# Nanobody changes against TnpV, mutant by mutant

The target is the TnpV protein from Negativicutes.

Target sequence: MNSKTNIDVETKYFGGMASIRRQYLKEVKPELWKELVESGEAAAYLERFEEEYSEKFSRMENRMLEKEGILGHPAPGMDWYTWMTRCTQIHEQVREILSAEIQS

Starting nanobody (numbered sequentially along the chain): QVKLQQSGGGLVQPGGSLRLSCAASESISSSYRVGWYRQAPGNQRELVATINSDGYIYYADSVKGRFTISRDNAKNTVYLQMNNLEPGDTAVYYCNLFLRSFVSGFSNYWGQGTQVTVSS

Modelled complex:
Amino acid sequence: MNSKTNIDVETKYFGGMASIRRQYLKEVKPELWKELVESGEAAAYLERFEEEYSEKFSRMENRMLEKEGILGHPAPGMDWYTWMTRCTQIHEQVREILSAEIQS
Amino acid sequence: QVKLQQSGGGLVQPGGSLRLSCAASESISSSYRVGWYRQAPGNQRELVATINSDGYIYYADSVKGRFTISRDNAKNTVYLQMNNLEPGDTAVYYCNLFLRSFVSGFSNYWGQGTQVTVSS
Repeated sequence: MNSKTNIDVETKYFGGMASIRRQYLKEVKPELWKELVESGEAAAYLERFEEEYSEKFSRMENRMLEKEGILGHPAPGMDWYTWMTRCTQIHEQVREILSAEIQS
Repeated sequence: QVKLQQSGGGLVQPGGSLRLSCAASESISSSYRVGWYRQAPGNQRELVATINSDGYIYYADSVKGRFTISRDNAKNTVYLQMNNLEPGDTAVYYCNLFLRSFVSGFSNYWGQGTQVTVSS
């Protein structure tokens, strides 16, 4: 077995969400992680995971911003500081939701 | 850690034009939002124009049709072309780079400010 196969999946950067998922599996579901590594599927799993959750993050954030009429611009009568603050709050809410989902 | 270096301001007569530049020390291609703000003496800072991550552009009503925001990701630079300048456009102009990251959250970076003076 060459070092690329094992070292890559344990330390390679697949993205921020995949990193959280990998750590969760290693700590909370070690038998599943071991199975993914031993079957050679861990890299593909993490790559797919990052791609799917990155898309979900964008969709969820945009949907929430659209509901408030602030996607890409302030709502009518909204000053820029309020707009920036609200976008930040929505971003943080989506991060919290997805972080919990990634670690379950 | 991102530094924003502004240039291109100055003194101009009403009806004139200026182009402001804001060069970032790192790639801006993944930025969530880039924008220009301004602050005149005695006033609060106000939004001028922004480019969203999906390319949507917003202008404040006071500058629509006169100002154009753009960016060149290859040069890590944001621009503000200001045409038909009026005395009311006199202000310090600030560029802003808003980054977001799932892991580290968000960060706002501000340029040092560029004076634009439209004298009668």

All structures and effects described here came from computation, and none was measured experimentally.

## Mutant 1: T50K and F106T

The nanobody's Thr50, in CDR2, rested against target Trp83, while Phe106, in CDR3, lay on target Thr88 and Glu92. The predicted effect of changing both was negative, so the starting design was kept.

The mutant could not be placed reliably on the target. A long, charged lysine may have fitted poorly beside the tryptophan, or threonine may have been too small to replace the phenyl ring.

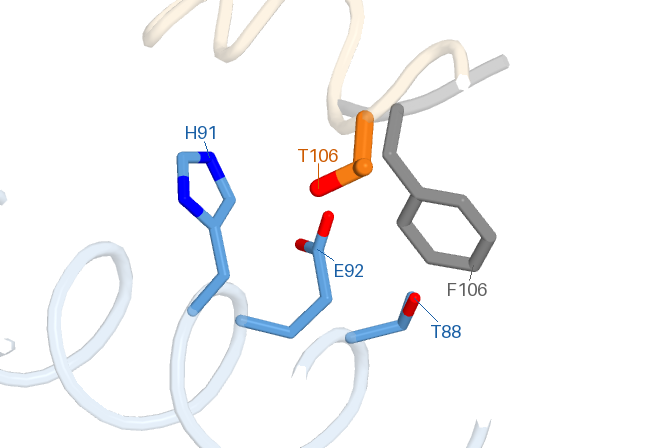
F106T near target Thr88, His91 and Glu92, with the old side chain in gray, the new one in orange and target residues in blue. Each close-up shows one of several predicted models, with close polar atoms joined by dashes; the text follows the consensus of the predictions, so the two can differ.

## Mutant 2: Y32D and S104R

Tyr32 in CDR1 only grazed target Glu61 and Leu65, and Ser104 in CDR3 had marginal contact with target Arg95. This mutant was predicted to bind about as tightly as the starting design, which stayed in place.

Asp32 found no consistent partner, and Arg104 still just brushed Arg95. Elsewhere, the nanobody's Phe98 settled against target Cys87 and Thr88 and its Arg100 hydrogen-bonded to Asn62, while its Tyr58 left Pro74. Neither original side chain seems to have contributed much.

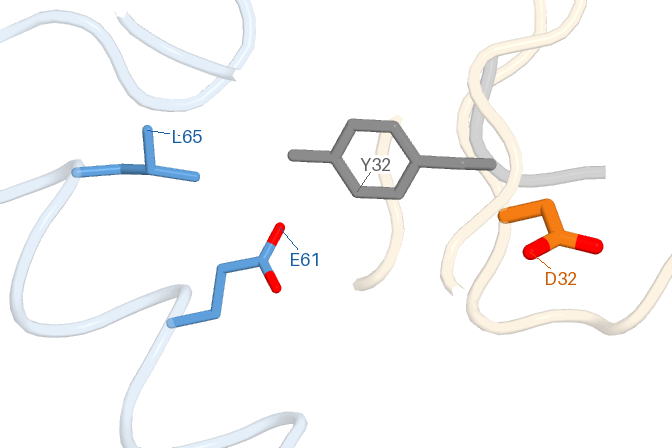
Y32D with target Glu61 and Leu65.

## Mutant 3: Y56D and V103F

Tyr56 in CDR2 covered Gly72 and His73 in a target loop. Val103 in CDR3 sat against target Gly16, and its backbone hydrogen-bonded to Arg95. Together the changes were predicted to weaken binding and were dropped.

No dependable binding mode emerged. Aspartate would remove the flat surface facing the loop, and phenylalanine might crowd the helix at Gly16, but the two effects could not be separated.

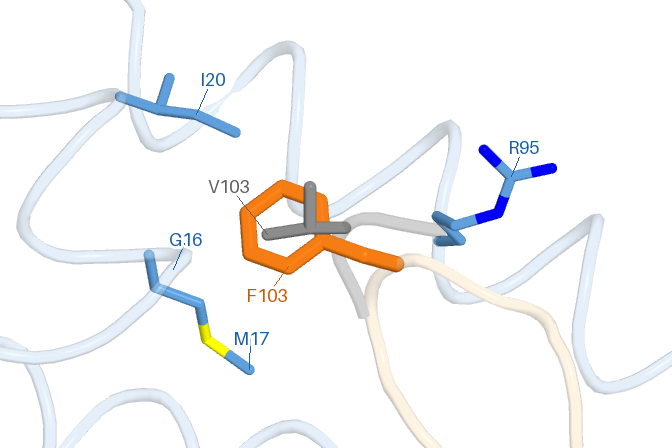
V103F among target Gly16, Met17, Ile20 and Arg95.

## Mutant 4: Y58T and N108M

The CDR2 residue Tyr58 leaned on target His73 and Pro74, whereas Asn108 in CDR3 hardly reached target Met84. The mutant was expected to be a weaker binder than the starting design and was set aside.

Its position on the target was uncertain. Aromatic rings sit well against histidine and proline, so shortening Tyr58 is a plausible cause, although methionine at 108 may have contributed.

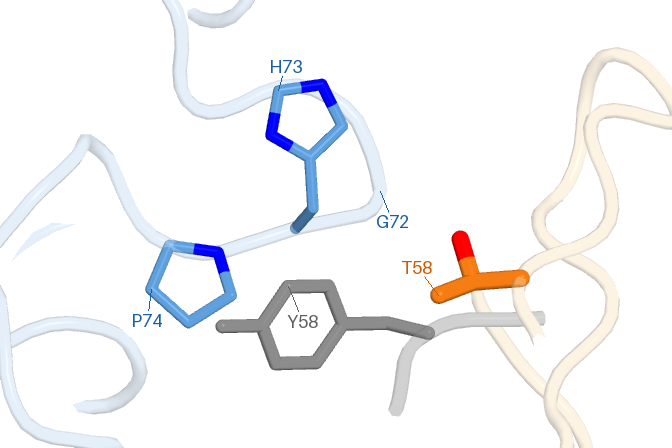
Y58T beside target Gly72, His73 and Pro74.

## Mutant 5: Y58I and S101T

This time the nanobody's Tyr58, the partner of target His73 and Pro74, became isoleucine. Ser101 in CDR3, which lightly touched target His91 and Arg95, gained a methyl group. The result was predicted to bind more weakly, and neither change was kept.

Again the complex could not be modelled with confidence. Hydrophobicity alone may not replace a flat ring at 58, though a branched threonine could also have disturbed CDR3.

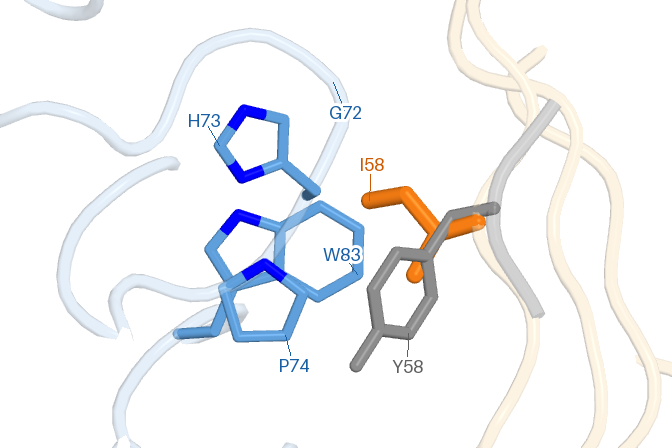
Y58I, laid onto the earlier design's pose, with target Gly72, His73, Pro74 and Trp83.

## Mutant 6: Y56W and V103I

Both changes enlarged a nanobody residue while keeping its character: Tyr56, on target Gly72 and His73, and Val103, next to target Gly16 and Arg95. Their predicted effect was negative, leaving the starting design ahead.

There was no trustworthy structure to inspect. Both side chains faced a glycine, where they would lie close to the target's backbone, so there may have been little room for growth at one or both sites.

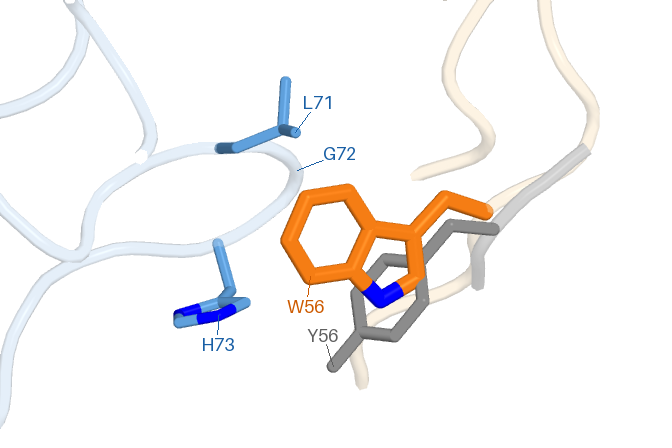
Y56W, superimposed on the earlier design's pose, near target Leu71, Gly72 and His73.

## Mutant 7: F98P and F106I

Two CDR3 phenylalanines were replaced. Phe98 had only skimmed target Thr88, while Phe106 made fuller contact with Thr88 and Glu92. Binding was predicted to weaken, and the pair was discarded.

The mutant had no well-defined placement. Proline restricts the backbone and could have distorted the base of CDR3. This was also another unfavorable mutant lacking a ring at 106, suggesting that the position prefers an aromatic residue.

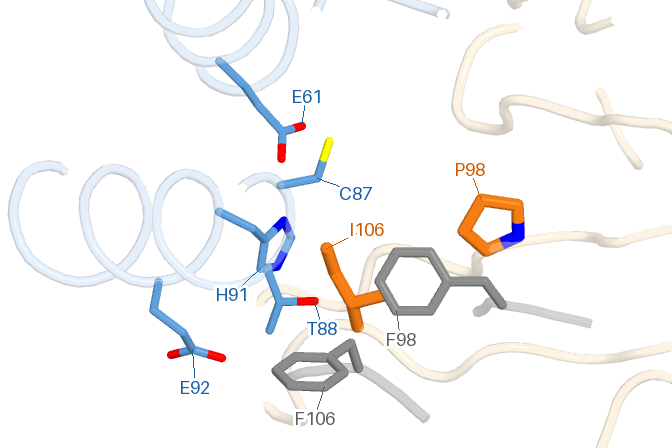
F106I and F98P with target Glu61, Cys87, Thr88, His91 and Glu92.

## Mutant 8: R33S and R100Y

Arg33 in CDR1 lay against target Trp83. Arg100 in CDR3 formed a salt bridge with target Glu61 and also touched His91. Without these arginines the nanobody was expected to be a weaker binder, so the starting design remained the best design so far.

The modelling gave no convincing complex. Tyrosine cannot supply a positive charge to Glu61, which makes the missing salt bridge a reasonable suspect. The effect of R33S could not be read from this pair.

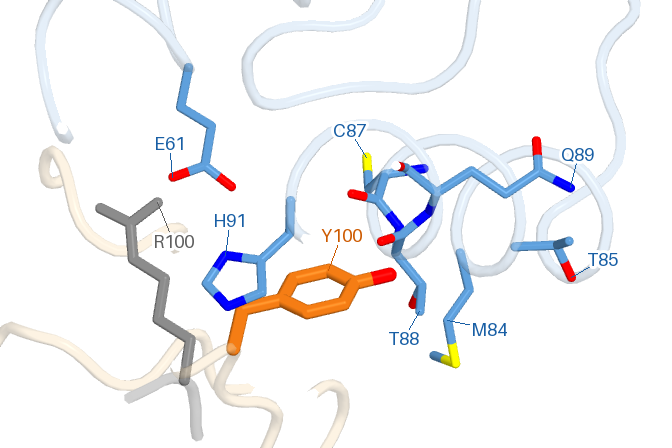
R100Y, laid onto the earlier design's pose, with target residues including Glu61, Cys87, Thr88 and His91.

## Mutant 9: Y58N and V103F

Asparagine replaced the nanobody's Tyr58, which contacted target His73 and Pro74, and phenylalanine again replaced Val103 beside target Gly16. The combination was predicted to bind more weakly and was not carried forward.

Its binding mode was unresolved. The outcome fitted both earlier suspicions, a need for a ring at 58 and limited space at 103, without distinguishing between them.

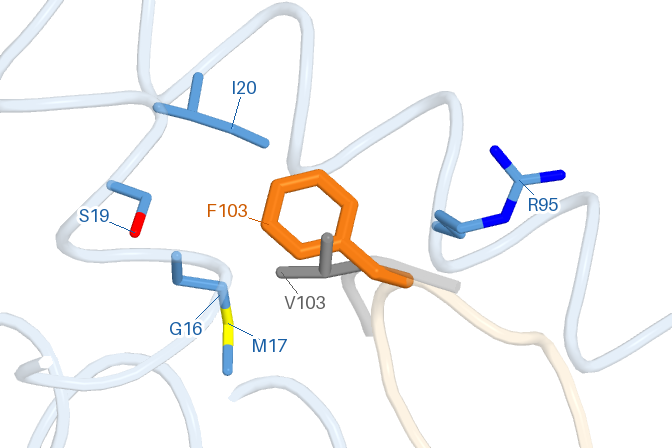
V103F with target Gly16, Met17, Ser19, Ile20 and Arg95.

## Mutant 10: Y32F and F98V

Tyr32 in CDR1, at the fringe of target Glu61 and Leu65, lost its hydroxyl. Phe98 in CDR3, in faint contact with target Thr88, was shortened. This mutant was expected to be a much stronger binder and became the best design so far.

The nanobody shifted on the target. Phe32 now nestled against Leu65, Leu71 and Trp83, while Val98 had no steady contact. Arg33 reached target Gly72, and Arg100 added contact with Phe57 and a hydrogen bond to Asn62. In exchange, framework Arg45 lost its backbone hydrogen bond to target Trp80, and Leu47 left Pro74 and Trp83.

A purely nonpolar ring probably suited this hydrophobic patch better than tyrosine or aspartate. The smaller residue at 98 may also have allowed the shift, so the credit belongs to the pair.

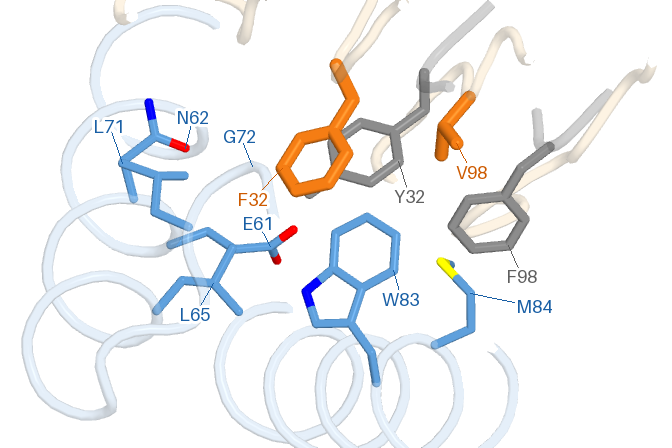
Y32F and F98V with target residues including Leu65, Leu71, Trp83 and Met84.

## Mutant 11: Y58F and F106Y

In the best design so far, Tyr58 of CDR2 touched target His73, and Phe106 of CDR3 lay along the helix bearing target Met84, Cys87, Thr88 and His91. Removing a hydroxyl from the first and adding one to the second was predicted to strengthen binding. Both changes were carried forward.

Phe58 kept its contact with His73, suggesting that the ring was the useful part. Tyr106 retained the helix contacts and added a hydrogen bond to target Glu61. That bond is the likeliest source of the gain, though it was not tested alone.

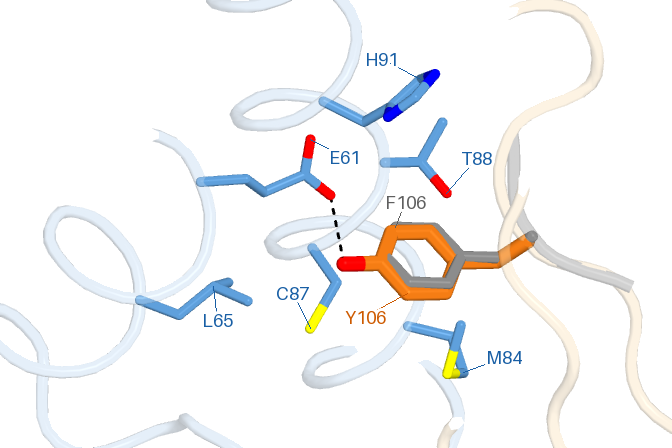
F106Y with target Glu61, Leu65, Met84, Cys87, Thr88 and His91.

## Mutant 12: F32Y and G105M

Phe32, seated on target Leu65 and Leu71, was returned to tyrosine. Gly105 in CDR3, barely in reach of target His91, became methionine. The predicted effect was strongly negative, and mutant 11 was retained.

Tyr32 only brushed the leucines and nearby Glu61 and Asn62, while Met105 met target Glu92. The framework regained contacts with target Trp80 and Trp83, but Arg33 lost Gly72, Tyr106 lost Met84, and Phe102 lost its backbone hydrogen bond to His91. This looked like a partial return to the starting arrangement, supporting the idea that a hydroxyl at 32 keeps the ring out of the hydrophobic patch. Replacing the flexible glycine may have added to the cost.

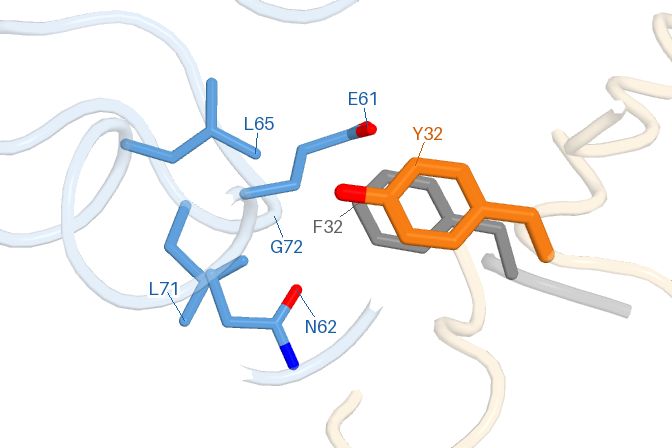
F32Y near target Glu61, Asn62, Leu65, Leu71 and Gly72.

## Mutant 13: R100I and G105L

The nanobody's Arg100 now lay against target Phe57, formed a salt bridge with Glu61 and hydrogen-bonded to Asn62. Gly105 was at the edge of target His91. With branched hydrophobic residues at both sites, the mutant was predicted to bind far more weakly than mutant 11 and was dropped.

No reliable complex was obtained. Isoleucine can make neither of arginine's polar interactions, and leucine at 105 may have hindered a loop shape that glycine allows.

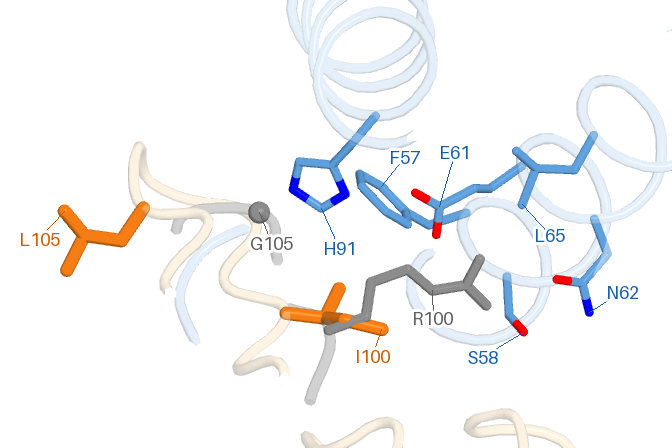
R100I and G105L with target residues including Phe57, Glu61, Asn62 and His91.

## Mutant 14: R100L and S101G

Arg100, the partner of target Phe57, Glu61 and Asn62, was changed along with its CDR3 neighbor Ser101, whose backbone hydrogen-bonded to target His91. The pair was predicted to weaken binding sharply, so mutant 11 stayed the best design so far.

This mutant also lacked a credible placement. Glycine might have loosened the loop, but tyrosine, isoleucine and leucine at 100 had now all appeared in unfavorable mutants. The simplest inference is that this site needs arginine's charge and reach.

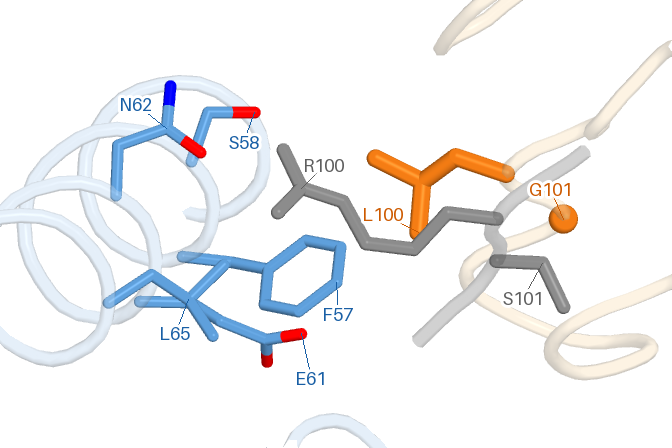
R100L and S101G, overlaid on the earlier design's pose, with target Phe57, Ser58, Glu61, Asn62 and Leu65.

## Mutant 15: T50Y and F102V

Thr50 in CDR2 made only glancing contact with target Gly72 and His73. Phe102 in CDR3 sat among target Met17, Phe57, Arg95, Leu98 and Ile102, with a backbone hydrogen bond to His91. The mutant was expected to be a much weaker binder and was not kept.

Val102 still touched Met17 and Phe57, and its backbone bonded to His91 and Arg95, but it no longer reached Leu98 or Ile102. Tyr50 contacted target His73, while Phe58 lost that contact. Arg100 also left target Phe57, and Val103 left Gly16. Valine probably underfilled a largely hydrophobic pocket, and Tyr50 may have displaced its neighbor.

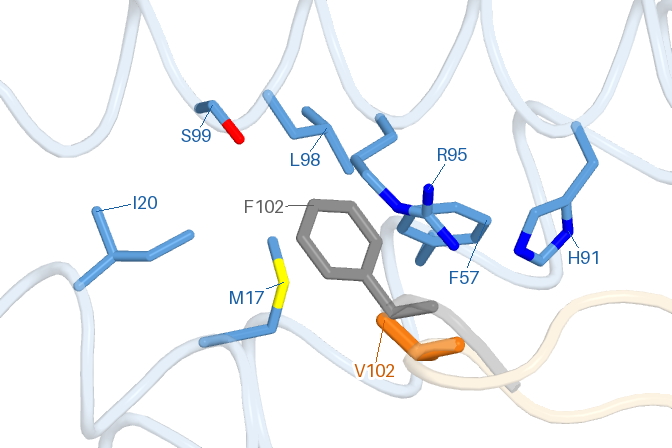
F102V among target residues including Met17, Ile20, Phe57, Arg95 and Leu98.

## Mutant 16: R33S and N108D

Arg33 in CDR1 rested on target Gly72 and Trp83, and Asn108 in CDR3 touched target Trp80 and Met84. Compared with mutant 11, this one was predicted to bind more tightly, making it the best design so far.

Ser33 preserved both contacts and added a hydrogen bond to the backbone of Gly72. Phe32 gained target Gly72 and Cys87, and framework Tyr37 gained Pro74. Asp108 kept only Trp80, so its contacts showed no clear advantage. A small polar residue at 33 may have let CDR1 sit closer. R33S had also been in mutant 8, where the loss of Arg100 or the different starting pose could have masked any benefit.

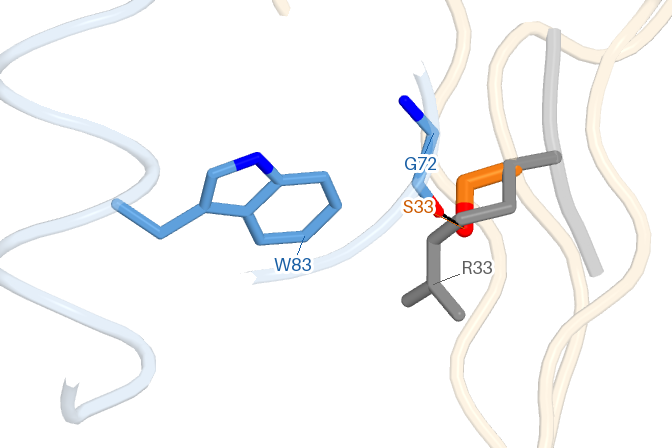
R33S with target Gly72 and Trp83.

## Mutant 17: T50H and F58H

The CDR2 residues Thr50 and Phe58 both touched target His73. With histidine at each position, the predicted effect relative to mutant 16 was negative, and the changes were dropped.

His50 contacted Gly72 and His73 and hydrogen-bonded to the Gly72 backbone, and His58 stayed on His73. Framework Leu47 lost target Pro74. These contacts do not readily explain the decline, although burying polar rings may have cost more than the new bond returned.

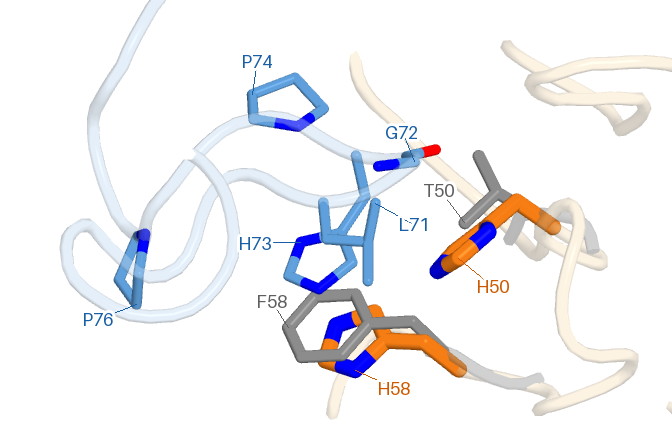
T50H and F58H with target Leu71, Gly72, His73, Pro74 and Pro76.

## The final design and what TnpV wants

The overall best was mutant 16, carrying Y32F, R33S, Y58F, F98V, F106Y and N108D. It had a confidently modelled interface and was expected to be a much stronger binder than the starting nanobody.

Final sequence: QVKLQQSGGGLVQPGGSLRLSCAASESISSSFSVGWYRQAPGNQRELVATINSDGYIFYADSVKGRFTISRDNAKNTVYLQMNNLEPGDTAVYYCNLVLRSFVSGYSDYWGQGTQVTVSS

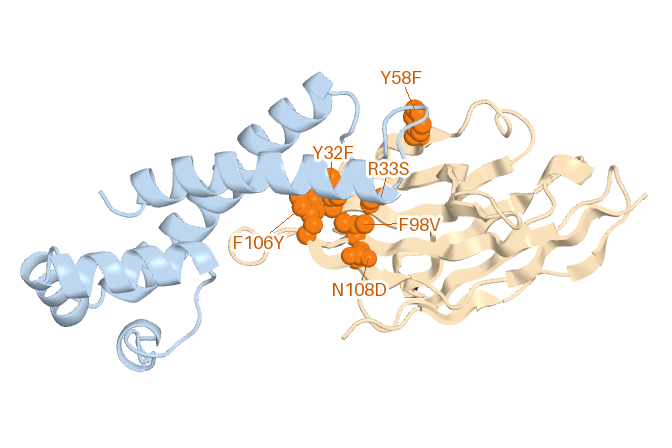
The final complex, with the target in pale blue, the nanobody in pale orange and the side chains that differ from the start as orange spheres.

In CDR3, the predictions favor a large hydrophobic ring at 102 for the pocket lined by target Met17, Ile20, Phe57, Leu98 and Ile102. They favor arginine at 100 for target Glu61 and Asn62, and tyrosine at 106 to cover the helix from Met84 to His91 while bonding to Glu61. The backbone of nanobody residues 101 to 103 bonds to target His91 and Arg95, so that loop's shape appears worth preserving.

Around the target's Leu71 to Pro74 loop and Trp83, they favor phenylalanine at 32, serine at 33, a small threonine at 50 and phenylalanine or tyrosine at 58. Valine suits 98, and framework Tyr37 and Trp110 cover target Trp80.

Since every change came paired, the warnings are inferences. The predictions argue against a hydroxyl on the ring at 32, uncharged replacements at 100, smaller residues at 58, 102 or 106, and extra bulk at 50, 103 or 105.